# Minibinder notebook: a DUF559 domain-containing protein from a marine sediment metagenome

Target, DUF559 domain-containing protein: MRQSRQQRTPTTEPMENELSQFHGLVNEALDMAGIAHEDEYPISVGGKDYQLDCWLPEYYACVEADGKGHTGKLRKDKVRDALLDSAGIPTLRITQKMVDSNSAEELAVHLRLWVLSIFGTIDERRKRRENRDAMWD

Starting binder, a 91-residue minibinder: DEEKEIDEEVKKLLKFFASKLFKIKDKISNGDDDDDDGDVKESLLKKLKKERQQLKELLKEIDGIGNPRDKFYAKALLYDAEVLIEKLENR

Predicted complex (target, then binder):
């Protein structure tokens, strides 16, 4: 029989479209801002593994597409962001409210202003991560 | 070294301007004000126009002596300030 019938992705496309749609809007804004980014980026920091929605290699920083983040997960997000920040990787979260109240150009301005506010600390932040990772070895 | 000091001073100014513009953009994006947008709009516009002027002056000061990266960032910030001014004036 054909087990693959329901598996041929028709049922997952609406979910992926919703995630891709929101994440895609963030990527569009990053592109408009001229910010290179890598999606679903795996990283290991202090012996713990993370997957970042958008890794910004030029700024040593992370942008999260937080379209469904809510009260039930707020503390875990804050703890994650604080741990990454303490290791030199700050995070900017783009929320559904921001996407609803901003054009793509306005989101691009938001992203550019943020990365330029932190670009002066890149070398310091890379050294912080090196020190953090050395503690776990 | 004087060139290193100048570059570090320009980087501090760029971070300062970017941080101020980011705070203004964040206020606009989050809609902190409810109904009396007129007074807040005028206050934000005044701040944006001041930042625009300061960025123009910074660009003149670093022309010919500045790090090309710093000049690029200053131009990007100036553009971003102009975008915010235009959006706020056309609301």
């Amino acid at each position: 029989m054909r087990q693959s019938r329901q598996q041929r992705t028709p049922t997952t496309e609406p979910m992926e479209n919703e995630l891709s749609q929101f994440h895609g809007l963030v990527n569009e804004a990053l592109d408009m801002a001229g910010i290179a980014h890598e999606d679903e980026y795996p990283i290991s920091v202090g012996g713990k593994d993370y997957q970042l929605d958008c890794w910004l290699p030029e700024y040593y920083a992370c942008v999260e597409a937080d379209g469904k983040g809510h009260t039930g997960k707020l503390r875990k997000d804050k703890v994650r962001d604080a741990l990454l920040d303490s290791a030199g990787i700050p995070t900017l979260r783009i929320t559904q409210k921001m996407v609803d109240s901003n054009s793509a150009e306005e989101l691009a301005v938001h992203l550019r202003l943020w990365v330029l506010s932190i670009f002066g600390t890149i070398d310091e932040r890379r050294k912080r991560r090196e020190n953090r990772d050395a503690m776990w070895d | 070294d004087e060139e290193k000091e100048i570059d570090e001073e320009v980087k501090k100014l760029l971070k300062f301007f970017a941080s101020k513009l980011f705070k203004i953009k964040d206020k606009i994006s989050n809609g902190d004000d409810d109904d009396d947008d007129g007074d807040v709009k005028e206050s934000l516009l005044k701040k944006l126009k001041k930042e625009r002027q300061q960025l123009k002056e910074l660009l003149k000061e670093i022309d010919g002596i500045g790090n090309p990266r710093d000049k690029f960032y200053a131009k990007a910030l100036l553009y971003d300030a102009e975008v915010l001014i235009e959006k706020l004036e056309n609301r």

Every structure and every outcome below is computed by a model, not measured at the bench, so whether any of these designs really binds is unknown.

## Trial 1: Arg69Ile

The baseline is the starting design. The replacement is Arg69Ile, in the binder's third helix. In the baseline, Arg69 has no lasting contact with the target, so a charged side chain gives way to a greasy one at a spot with no clear interface role.

Predicted consequence of Arg69Ile: weakened binding. The baseline stays as it was.

The model does not settle on a trustworthy placement for the variant, so no new contacts can be read. The baseline contacts do not explain the loss either.

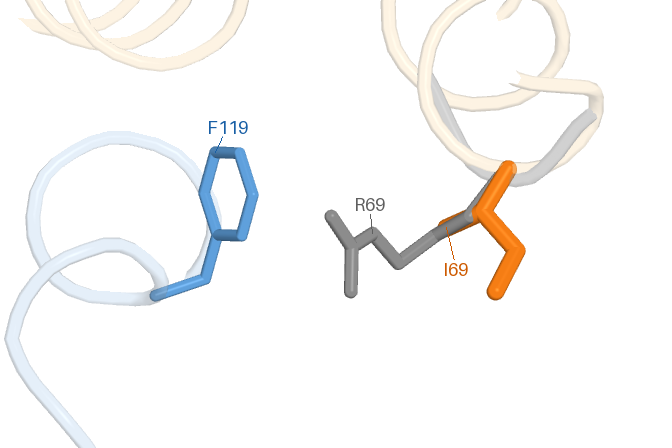
Arg69Ile, with the old side chain in gray, the new one in orange and the target's Phe119 in blue; the variant is laid onto the earlier design's pose. Each close-up shows one of several predicted models, with close polar atoms joined by dashes; the text counts only contacts that most of the models share.

## Trial 2: Leu77Ile and Leu84Pro

Two replacements go in together, both in the binder's third helix. Leu77 rests against the target's Leu116, and Leu84 rests against the target's Val109. Both target residues are helical, and both contacts are greasy.

Adding Leu77Ile and Leu84Pro to the binder should make binding weaker, according to the model. Neither is carried forward.

The variant has no reliable predicted pose. Proline is a poor fit inside a helix, so Leu84Pro may disturb the segment that carries both residues, but the pair cannot be separated here.

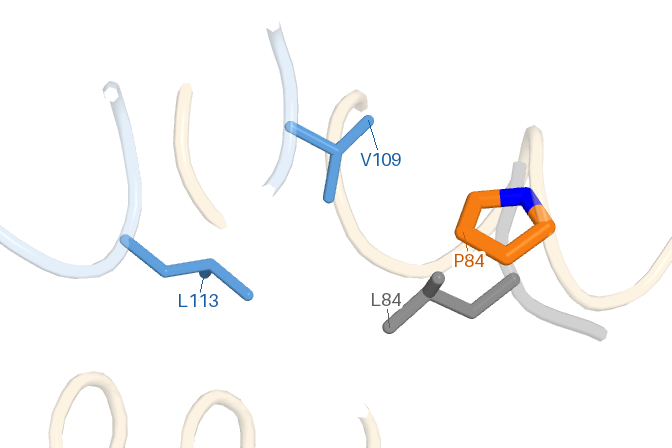
Leu84Pro beside the target's Val109 and Leu113, with the variant laid onto the earlier design's pose.

## Trial 3: Phe22Val and Lys87Arg

Phe22, in the binder's first helix, lies against His110, Leu113 and Trp114 of the target. Lys87, in the third helix, covers the target's Glu106 and forms a salt bridge with it. Phe22Val shrinks the first side chain and removes its ring; Lys87Arg keeps the positive charge.

The model says Phe22Val plus Lys87Arg weakens the interface with the target. The baseline is unchanged.

Again no placement is dependable enough to list contacts. Valine is smaller than phenylalanine and probably covers less of the three target residues, though this trial cannot say how much either replacement contributes.

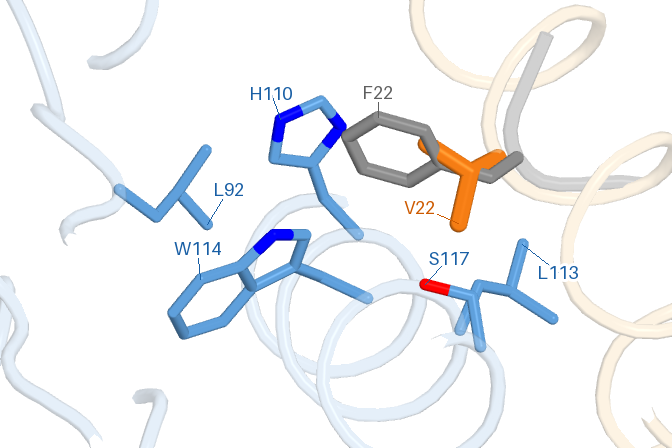
Phe22Val near the target's Leu92, His110, Leu113, Trp114 and Ser117, with the variant laid onto the earlier design's pose.

## Trial 4: Leu14Asp and Asp80Ser

Leu14, in the binder's first helix, only grazes Phe119, a loop residue of the target. Asp80, in the third helix, does more: it sits against Val109, Arg112 and Leu113 and forms a salt bridge with Arg112. One replacement adds a negative charge and the other removes one.

Leu14Asp with Asp80Ser in the binder is expected to lower affinity for the target. Both are dropped.

The model gives no pose worth reading. Serine is uncharged and cannot keep the salt bridge with Arg112, which likely contributes, but Leu14Asp may share the blame.

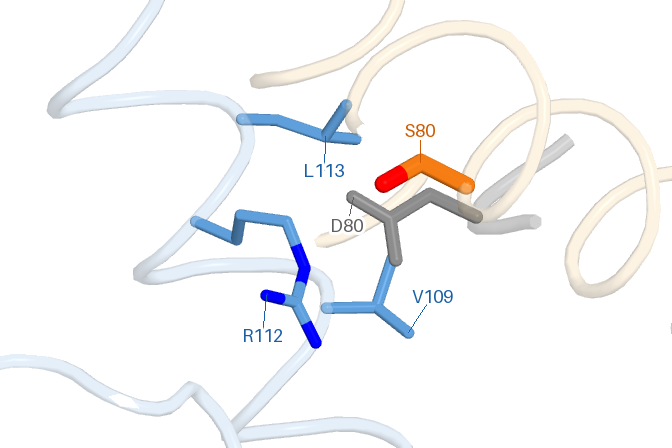
Asp80Ser facing the target's Val109, Arg112 and Leu113, with the variant laid onto the earlier design's pose.

## Trial 5: Leu21Ile

Leu21 sits in the binder's first helix and rests against the target's Leu113. Isoleucine has the same atoms in a different branching pattern, so this replacement changes shape while keeping size and greasiness.

Predicted consequence of Leu21Ile: weakened binding. Leu21 stays in the baseline.

No confident arrangement is predicted for the variant. Since greasiness is retained, side-chain shape may matter here, but the contacts do not demonstrate it.

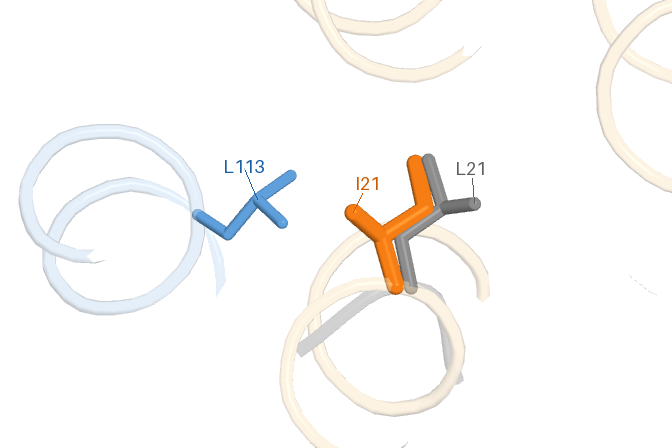
Leu21Ile next to the target's Leu113, with the variant laid onto the earlier design's pose.

## Trial 6: Tyr79Thr

Tyr79, in the binder's third helix, hydrogen-bonds to the target's Glu105. Threonine also carries a hydroxyl group, but on a much shorter side chain with no ring.

Adding Tyr79Thr to the binder should make binding weaker, by the model's estimate. The baseline keeps Tyr79.

The predicted pose is too uncertain to show what Thr79 does. The likely reason is size: threonine may be too short to maintain the link to Glu105.

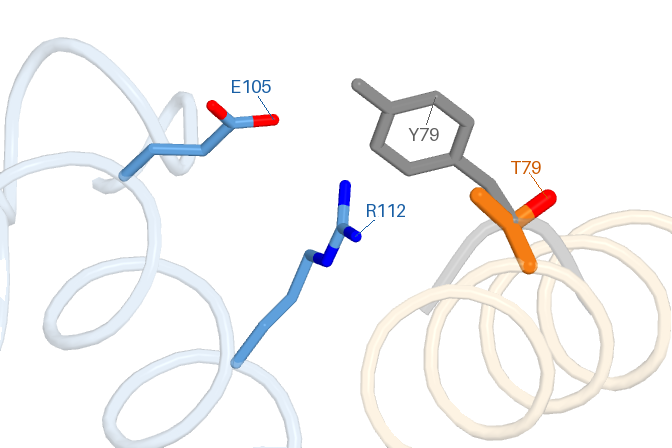
Tyr79Thr with the target's Glu105 and Arg112.

## Trial 7: Leu84Lys

This trial returns to Leu84, the third-helix residue resting against the target's Val109. Lysine replaces a greasy side chain with a long, positively charged one, and no other residue changes.

The model says Leu84Lys weakens the interface with the target. It is not kept.

The variant's position on the target remains unresolved. A charged group is probably a poor partner for Val109, and here the loss belongs to position 84 alone.

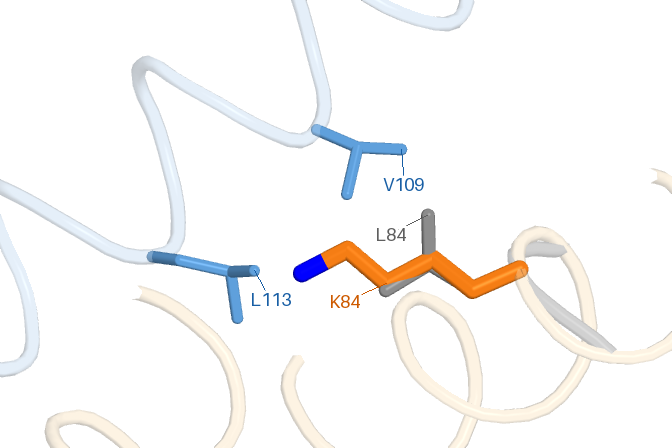
Leu84Lys beside the target's Val109 and Leu113, with the variant laid onto the earlier design's pose.

## Trial 8: Leu58His

Leu58 lies in the binder's second helix and makes no lasting contact with the target. Histidine is more polar and has an aromatic ring.

Leu58His in the binder is expected to raise affinity for the target. The replacement is carried forward, and the design containing it becomes the baseline.

His58 makes no lasting contact with the target either. The gain therefore has no explanation in the direct contacts at this position.

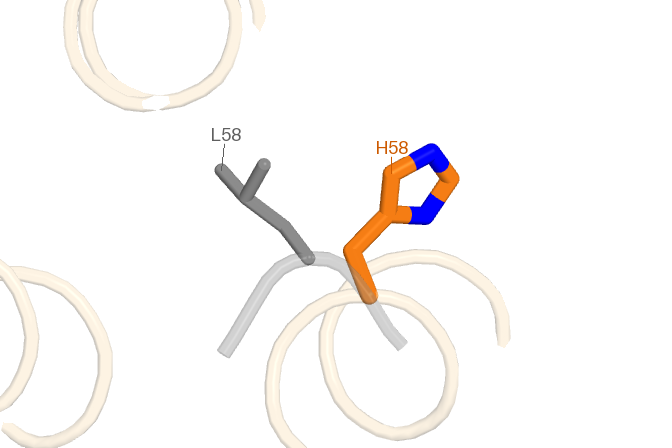
Leu58His, where no target residue is close enough to be drawn.

## Trial 9: Leu77Trp

Leu77 is replaced again, this time alone. In the binder's third helix, it rests against the target's Leu116. Tryptophan is still largely greasy but far bulkier.

Predicted consequence of Leu77Trp: greatly weakened binding. The baseline keeps Leu77.

The model cannot place the variant with confidence. Tryptophan's extra bulk may be hard to accommodate where leucine meets Leu116.

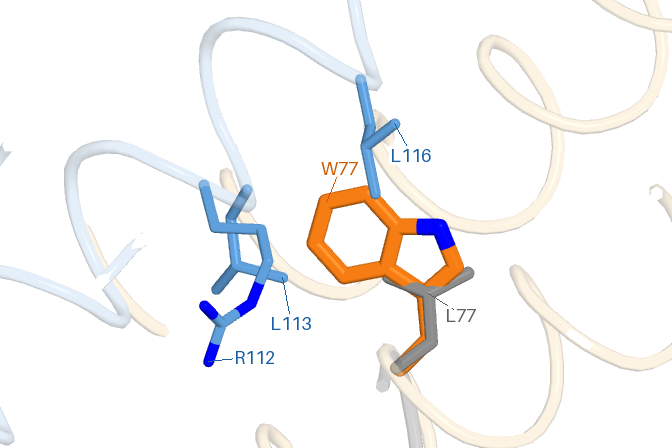
Leu77Trp near the target's Arg112, Leu113 and Leu116, with the variant laid onto the earlier design's pose.

## Trial 10: Phe22Val

Phe22Val now stands alone, without a change at Lys87. The first-helix phenylalanine still lies against the target's His110, Leu113 and Trp114 in the baseline.

Adding Phe22Val to the binder should make binding much weaker, the model predicts. Phe22 remains.

There is no dependable pose from which to read Val22's contacts. The smaller side chain without a ring probably leaves part of this surface uncovered. Phe22Val is enough to cause a large predicted loss by itself, while the effect of Lys87Arg remains unknown.

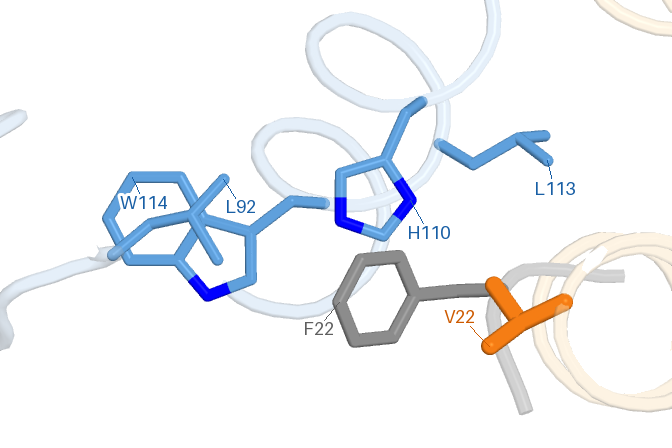
Phe22Val with the target's Leu92, His110, Leu113 and Trp114.

## Trial 11: Phe22Glu and Tyr79His

Two replacements are combined. Phe22Glu puts a negative charge where the first-helix ring meets His110, Leu113 and Trp114 of the target. Tyr79His changes the third-helix residue that hydrogen-bonds to the target's Glu105, exchanging one aromatic side chain for a smaller one.

The model says Phe22Glu and Tyr79His together greatly weaken the interface with the target. Neither enters the baseline.

No trustworthy placement emerges. A charged glutamate is likely unsuited to the greasy surface around Leu113 and Trp114, but the share due to Tyr79His cannot be isolated.

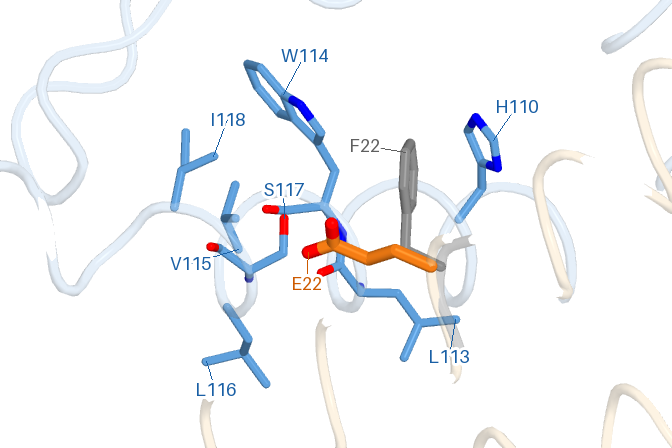
Phe22Glu among the target's His110, Leu113, Trp114, Val115, Leu116, Ser117 and Ile118, with the variant laid onto the earlier design's pose.

## Trial 12: Asp80Asn

Asp80, in the binder's third helix, rests against the target's Val109 and Leu113 and forms a salt bridge with Arg112. Asparagine is nearly the same size and still polar, but neutral, so this replacement chiefly tests the charge.

Asp80Asn in the binder is expected to lower affinity for the target by a wide margin. Asp80 stays.

The variant's contacts cannot be read with confidence. Loss of the negative charge, and with it the salt bridge to Arg112, is the likely cause.

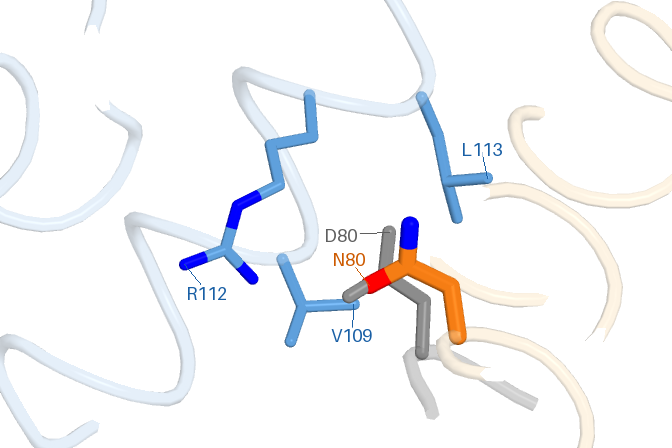
Asp80Asn facing the target's Val109, Arg112 and Leu113.

## Trial 13: Lys15Gln

Lys15, in the binder's first helix, makes only marginal contact with Leu116, Ser117 and Thr121 of the target. Glutamine is shorter and neutral but still able to hydrogen-bond.

Predicted consequence of Lys15Gln: greatly strengthened binding. It joins Leu58His in the baseline.

The side chain of Gln15 now hydrogen-bonds to the backbone of the target's Ser117 and Gly120 and rests against Ser117. Nearby, the binder's Leu14 settles against Phe119. A neutral, polar side chain appears to suit this place, where the target's helix gives way to a loop.

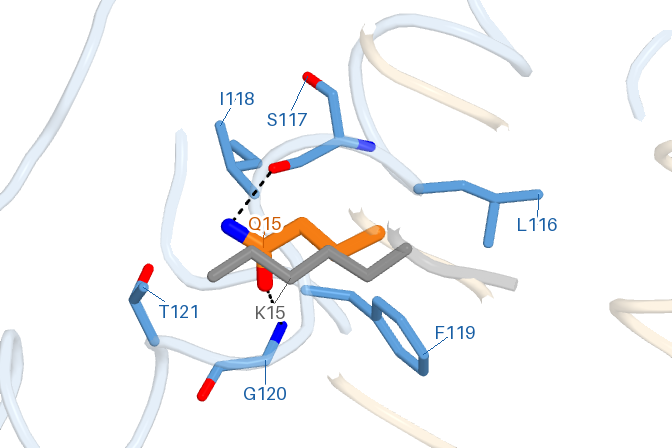
Lys15Gln with the target's Leu116, Ser117, Ile118, Phe119, Gly120 and Thr121.

## Trial 14: Gln15Leu and Ser19Leu

Both replacements put leucine in the binder's first helix. Gln15 makes the side-chain hydrogen bonds to the backbone of Ser117 and Gly120, while Ser19 merely brushes the target's Ser117.

Adding Gln15Leu and Ser19Leu to the binder should make binding much weaker, in the model's view. The baseline keeps Gln15 and Ser19.

The model offers no firm pose for the pair. Leucine's side chain cannot hydrogen-bond, so the loss of Gln15's bonds is a probable factor, though Ser19Leu could also contribute.

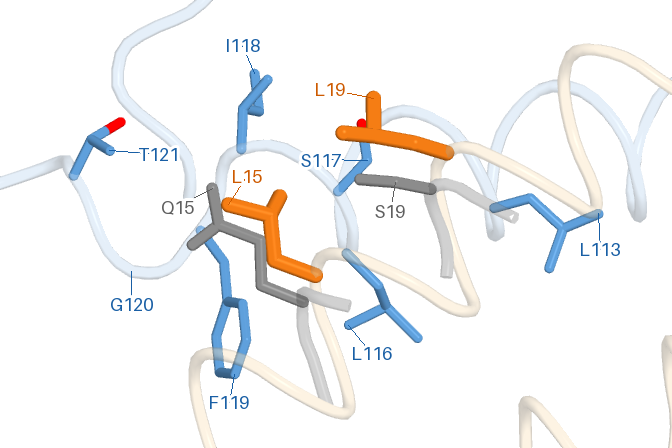
Gln15Leu and Ser19Leu near the target's Leu113, Leu116, Ser117, Ile118, Phe119, Gly120 and Thr121, with the variant laid onto the earlier design's pose.

## Trial 15: Leu14Phe

Leu14, in the binder's first helix, now rests against the target's Phe119. Phenylalanine is also greasy, but larger and aromatic, so ring could meet ring.

The model says Leu14Phe greatly weakens the interface with the target. It is not carried forward.

Phe14 holds no lasting contact with the target, and Leu14's contact with Phe119 is gone. The larger side chain may simply fit less well.

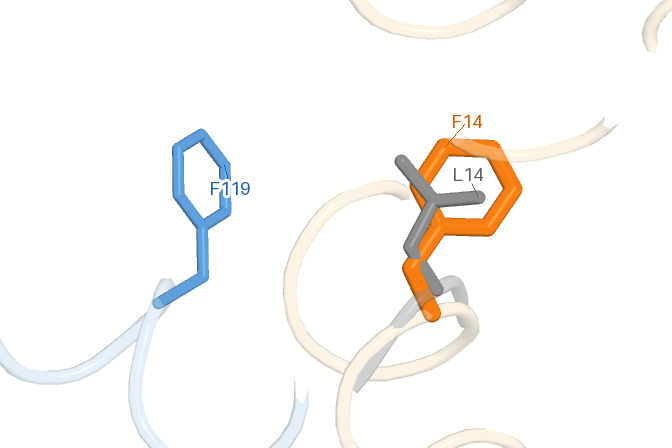
Leu14Phe with the target's Phe119.

## Trial 16: Lys25Phe and Gly64Lys

Lys25, in the binder's first helix, hydrogen-bonds to the target's Asn102 and to the backbone of Glu106, and lies along Glu106, Val109, His110 and Leu113. Gly64, in the second helix, has no lasting target contact. The replacements exchange a charge for a ring at one site and add a charge at the other.

Lys25Phe with Gly64Lys in the binder is expected to raise affinity for the target. Both are carried forward alongside Leu58His and Lys15Gln.

Phe25 rests against Asn102, Glu106 and His110 but gives up both hydrogen bonds. Lys64 still has no lasting target contact. Elsewhere, the binder's Gln15 and Arg69 gain contact with Phe119, and Phe22 reaches Leu92, while Gln15 loses its bond to the backbone of Ser117. The aromatic ring may suit the surface beside His110, but the gain cannot be assigned to either replacement alone.

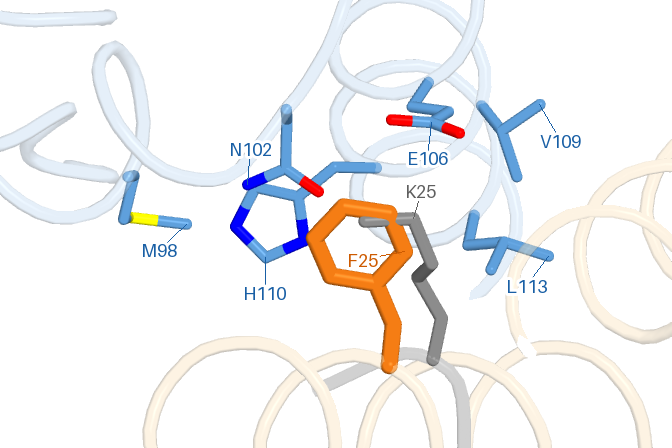
Lys25Phe with the target's Met98, Asn102, Glu106, Val109, His110 and Leu113.

## Trial 17: Val83Asn

Val83, in the binder's third helix, rests against the target's Val109, one greasy side chain against another. Asparagine is similar in size but polar.

Predicted consequence of Val83Asn: greatly weakened binding. Val83 stays in the baseline.

Asn83 keeps only a marginal contact with Val109, and Tyr79's hydrogen bond to Glu105 disappears as well. A polar side chain is probably a poor match for Val109.

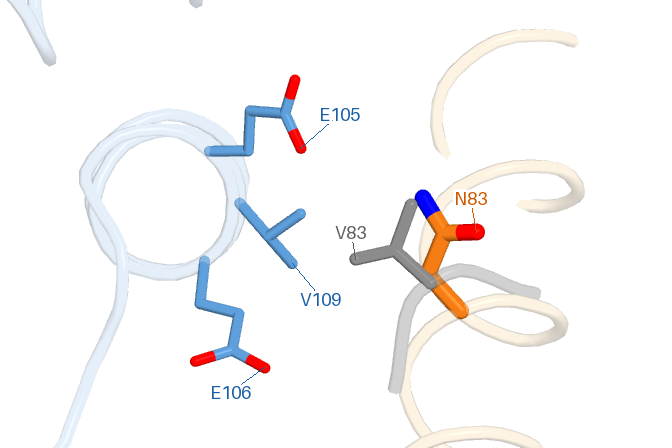
Val83Asn with the target's Glu105, Glu106 and Val109.

## Trial 18: Leu14Tyr and Ala76Asn

Leu14, which rests against the target's Phe119, becomes a larger aromatic residue with a hydroxyl group. Ala76, in the binder's third helix, only skims the target's Arg112 and becomes a larger polar residue.

Adding Leu14Tyr and Ala76Asn to the binder should make binding much weaker, by prediction. The baseline is retained.

Tyr14 meets Phe119 only fleetingly, and Asn76 has no lasting target contact. Arg69 also loses Phe119, and Tyr73 loses its hydrogen bond to the target's Tyr59. Tyr14's bulk may again be unfavorable, but Ala76Asn prevents a clean assignment.

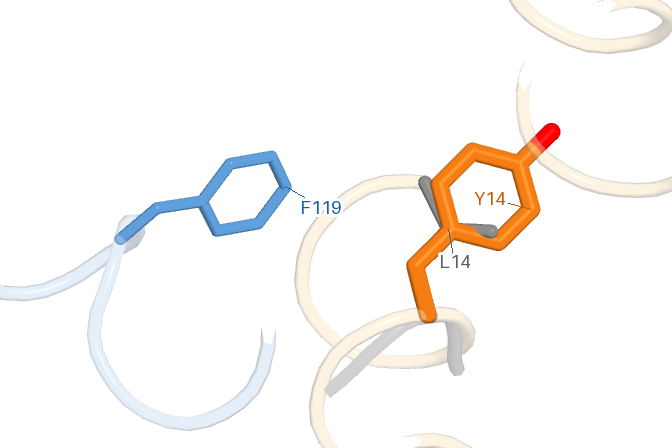
Leu14Tyr with the target's Phe119.

## The overall best design

The best design is the one from trial 16, carrying Lys15Gln, Lys25Phe, Leu58His and Gly64Lys. It is predicted to bind far better than the starting design, and its modelled interface is confident.

Final binder: DEEKEIDEEVKKLLQFFASKLFKIFDKISNGDDDDDDGDVKESLLKKLKKERQQLKEHLKEIDKIGNPRDKFYAKALLYDAEVLIEKLENR

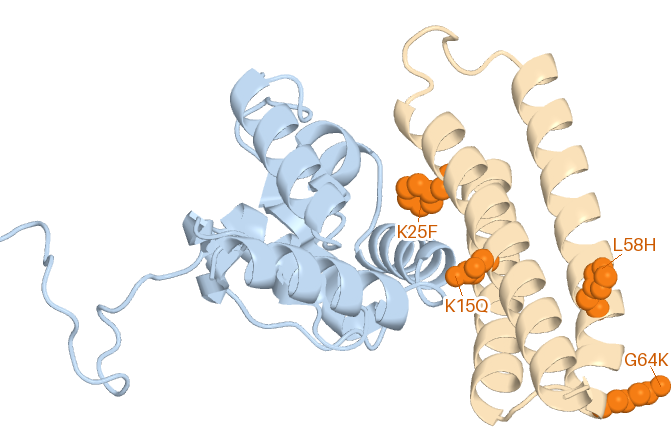
The whole final complex, with the target in pale blue, the binder in pale orange and the side chains that differ from the start shown as orange spheres.

## What this target wants from a binder

The predictions favor two binder helices, the first and third, laid along the target's helical surface and the loop residues beside it. In the first helix, position 22 wants a large aromatic side chain against His110, Leu113 and Trp114: valine alone is costly, and glutamate fares badly in a pair. Position 21 favors leucine over isoleucine. Position 14 favors leucine against Phe119; phenylalanine alone is costly, and the aspartate and tyrosine variants also lose, though each came with another replacement.

Position 15 favors glutamine, whose side chain can hydrogen-bond to the target's backbone near Gly120. Lysine is predicted to be weaker, and leucine fails in a pair. Phenylalanine at position 25 is promising, but its benefit is not separated from Gly64Lys.

In the third helix, the predictions favor greasy side chains at 77, 83 and 84, facing Leu116 and Val109. Leucine suits 77 better than bulky tryptophan, asparagine is costly at 83, and lysine is unfavorable at 84. Position 80 needs a negative charge to pair with Arg112, since even the close mimic asparagine loses heavily. Tyrosine at 79 is favored for its bond to Glu105. Lysine at 87 pairs with Glu106, but its replacement by arginine was never isolated.

The broad advice is to avoid putting charge or polarity against the greasy patches, or removing the charge that answers Arg112. Contacts do not tell the whole story: Leu58His helps and Arg69Ile hurts in the predictions without a direct contact to explain either.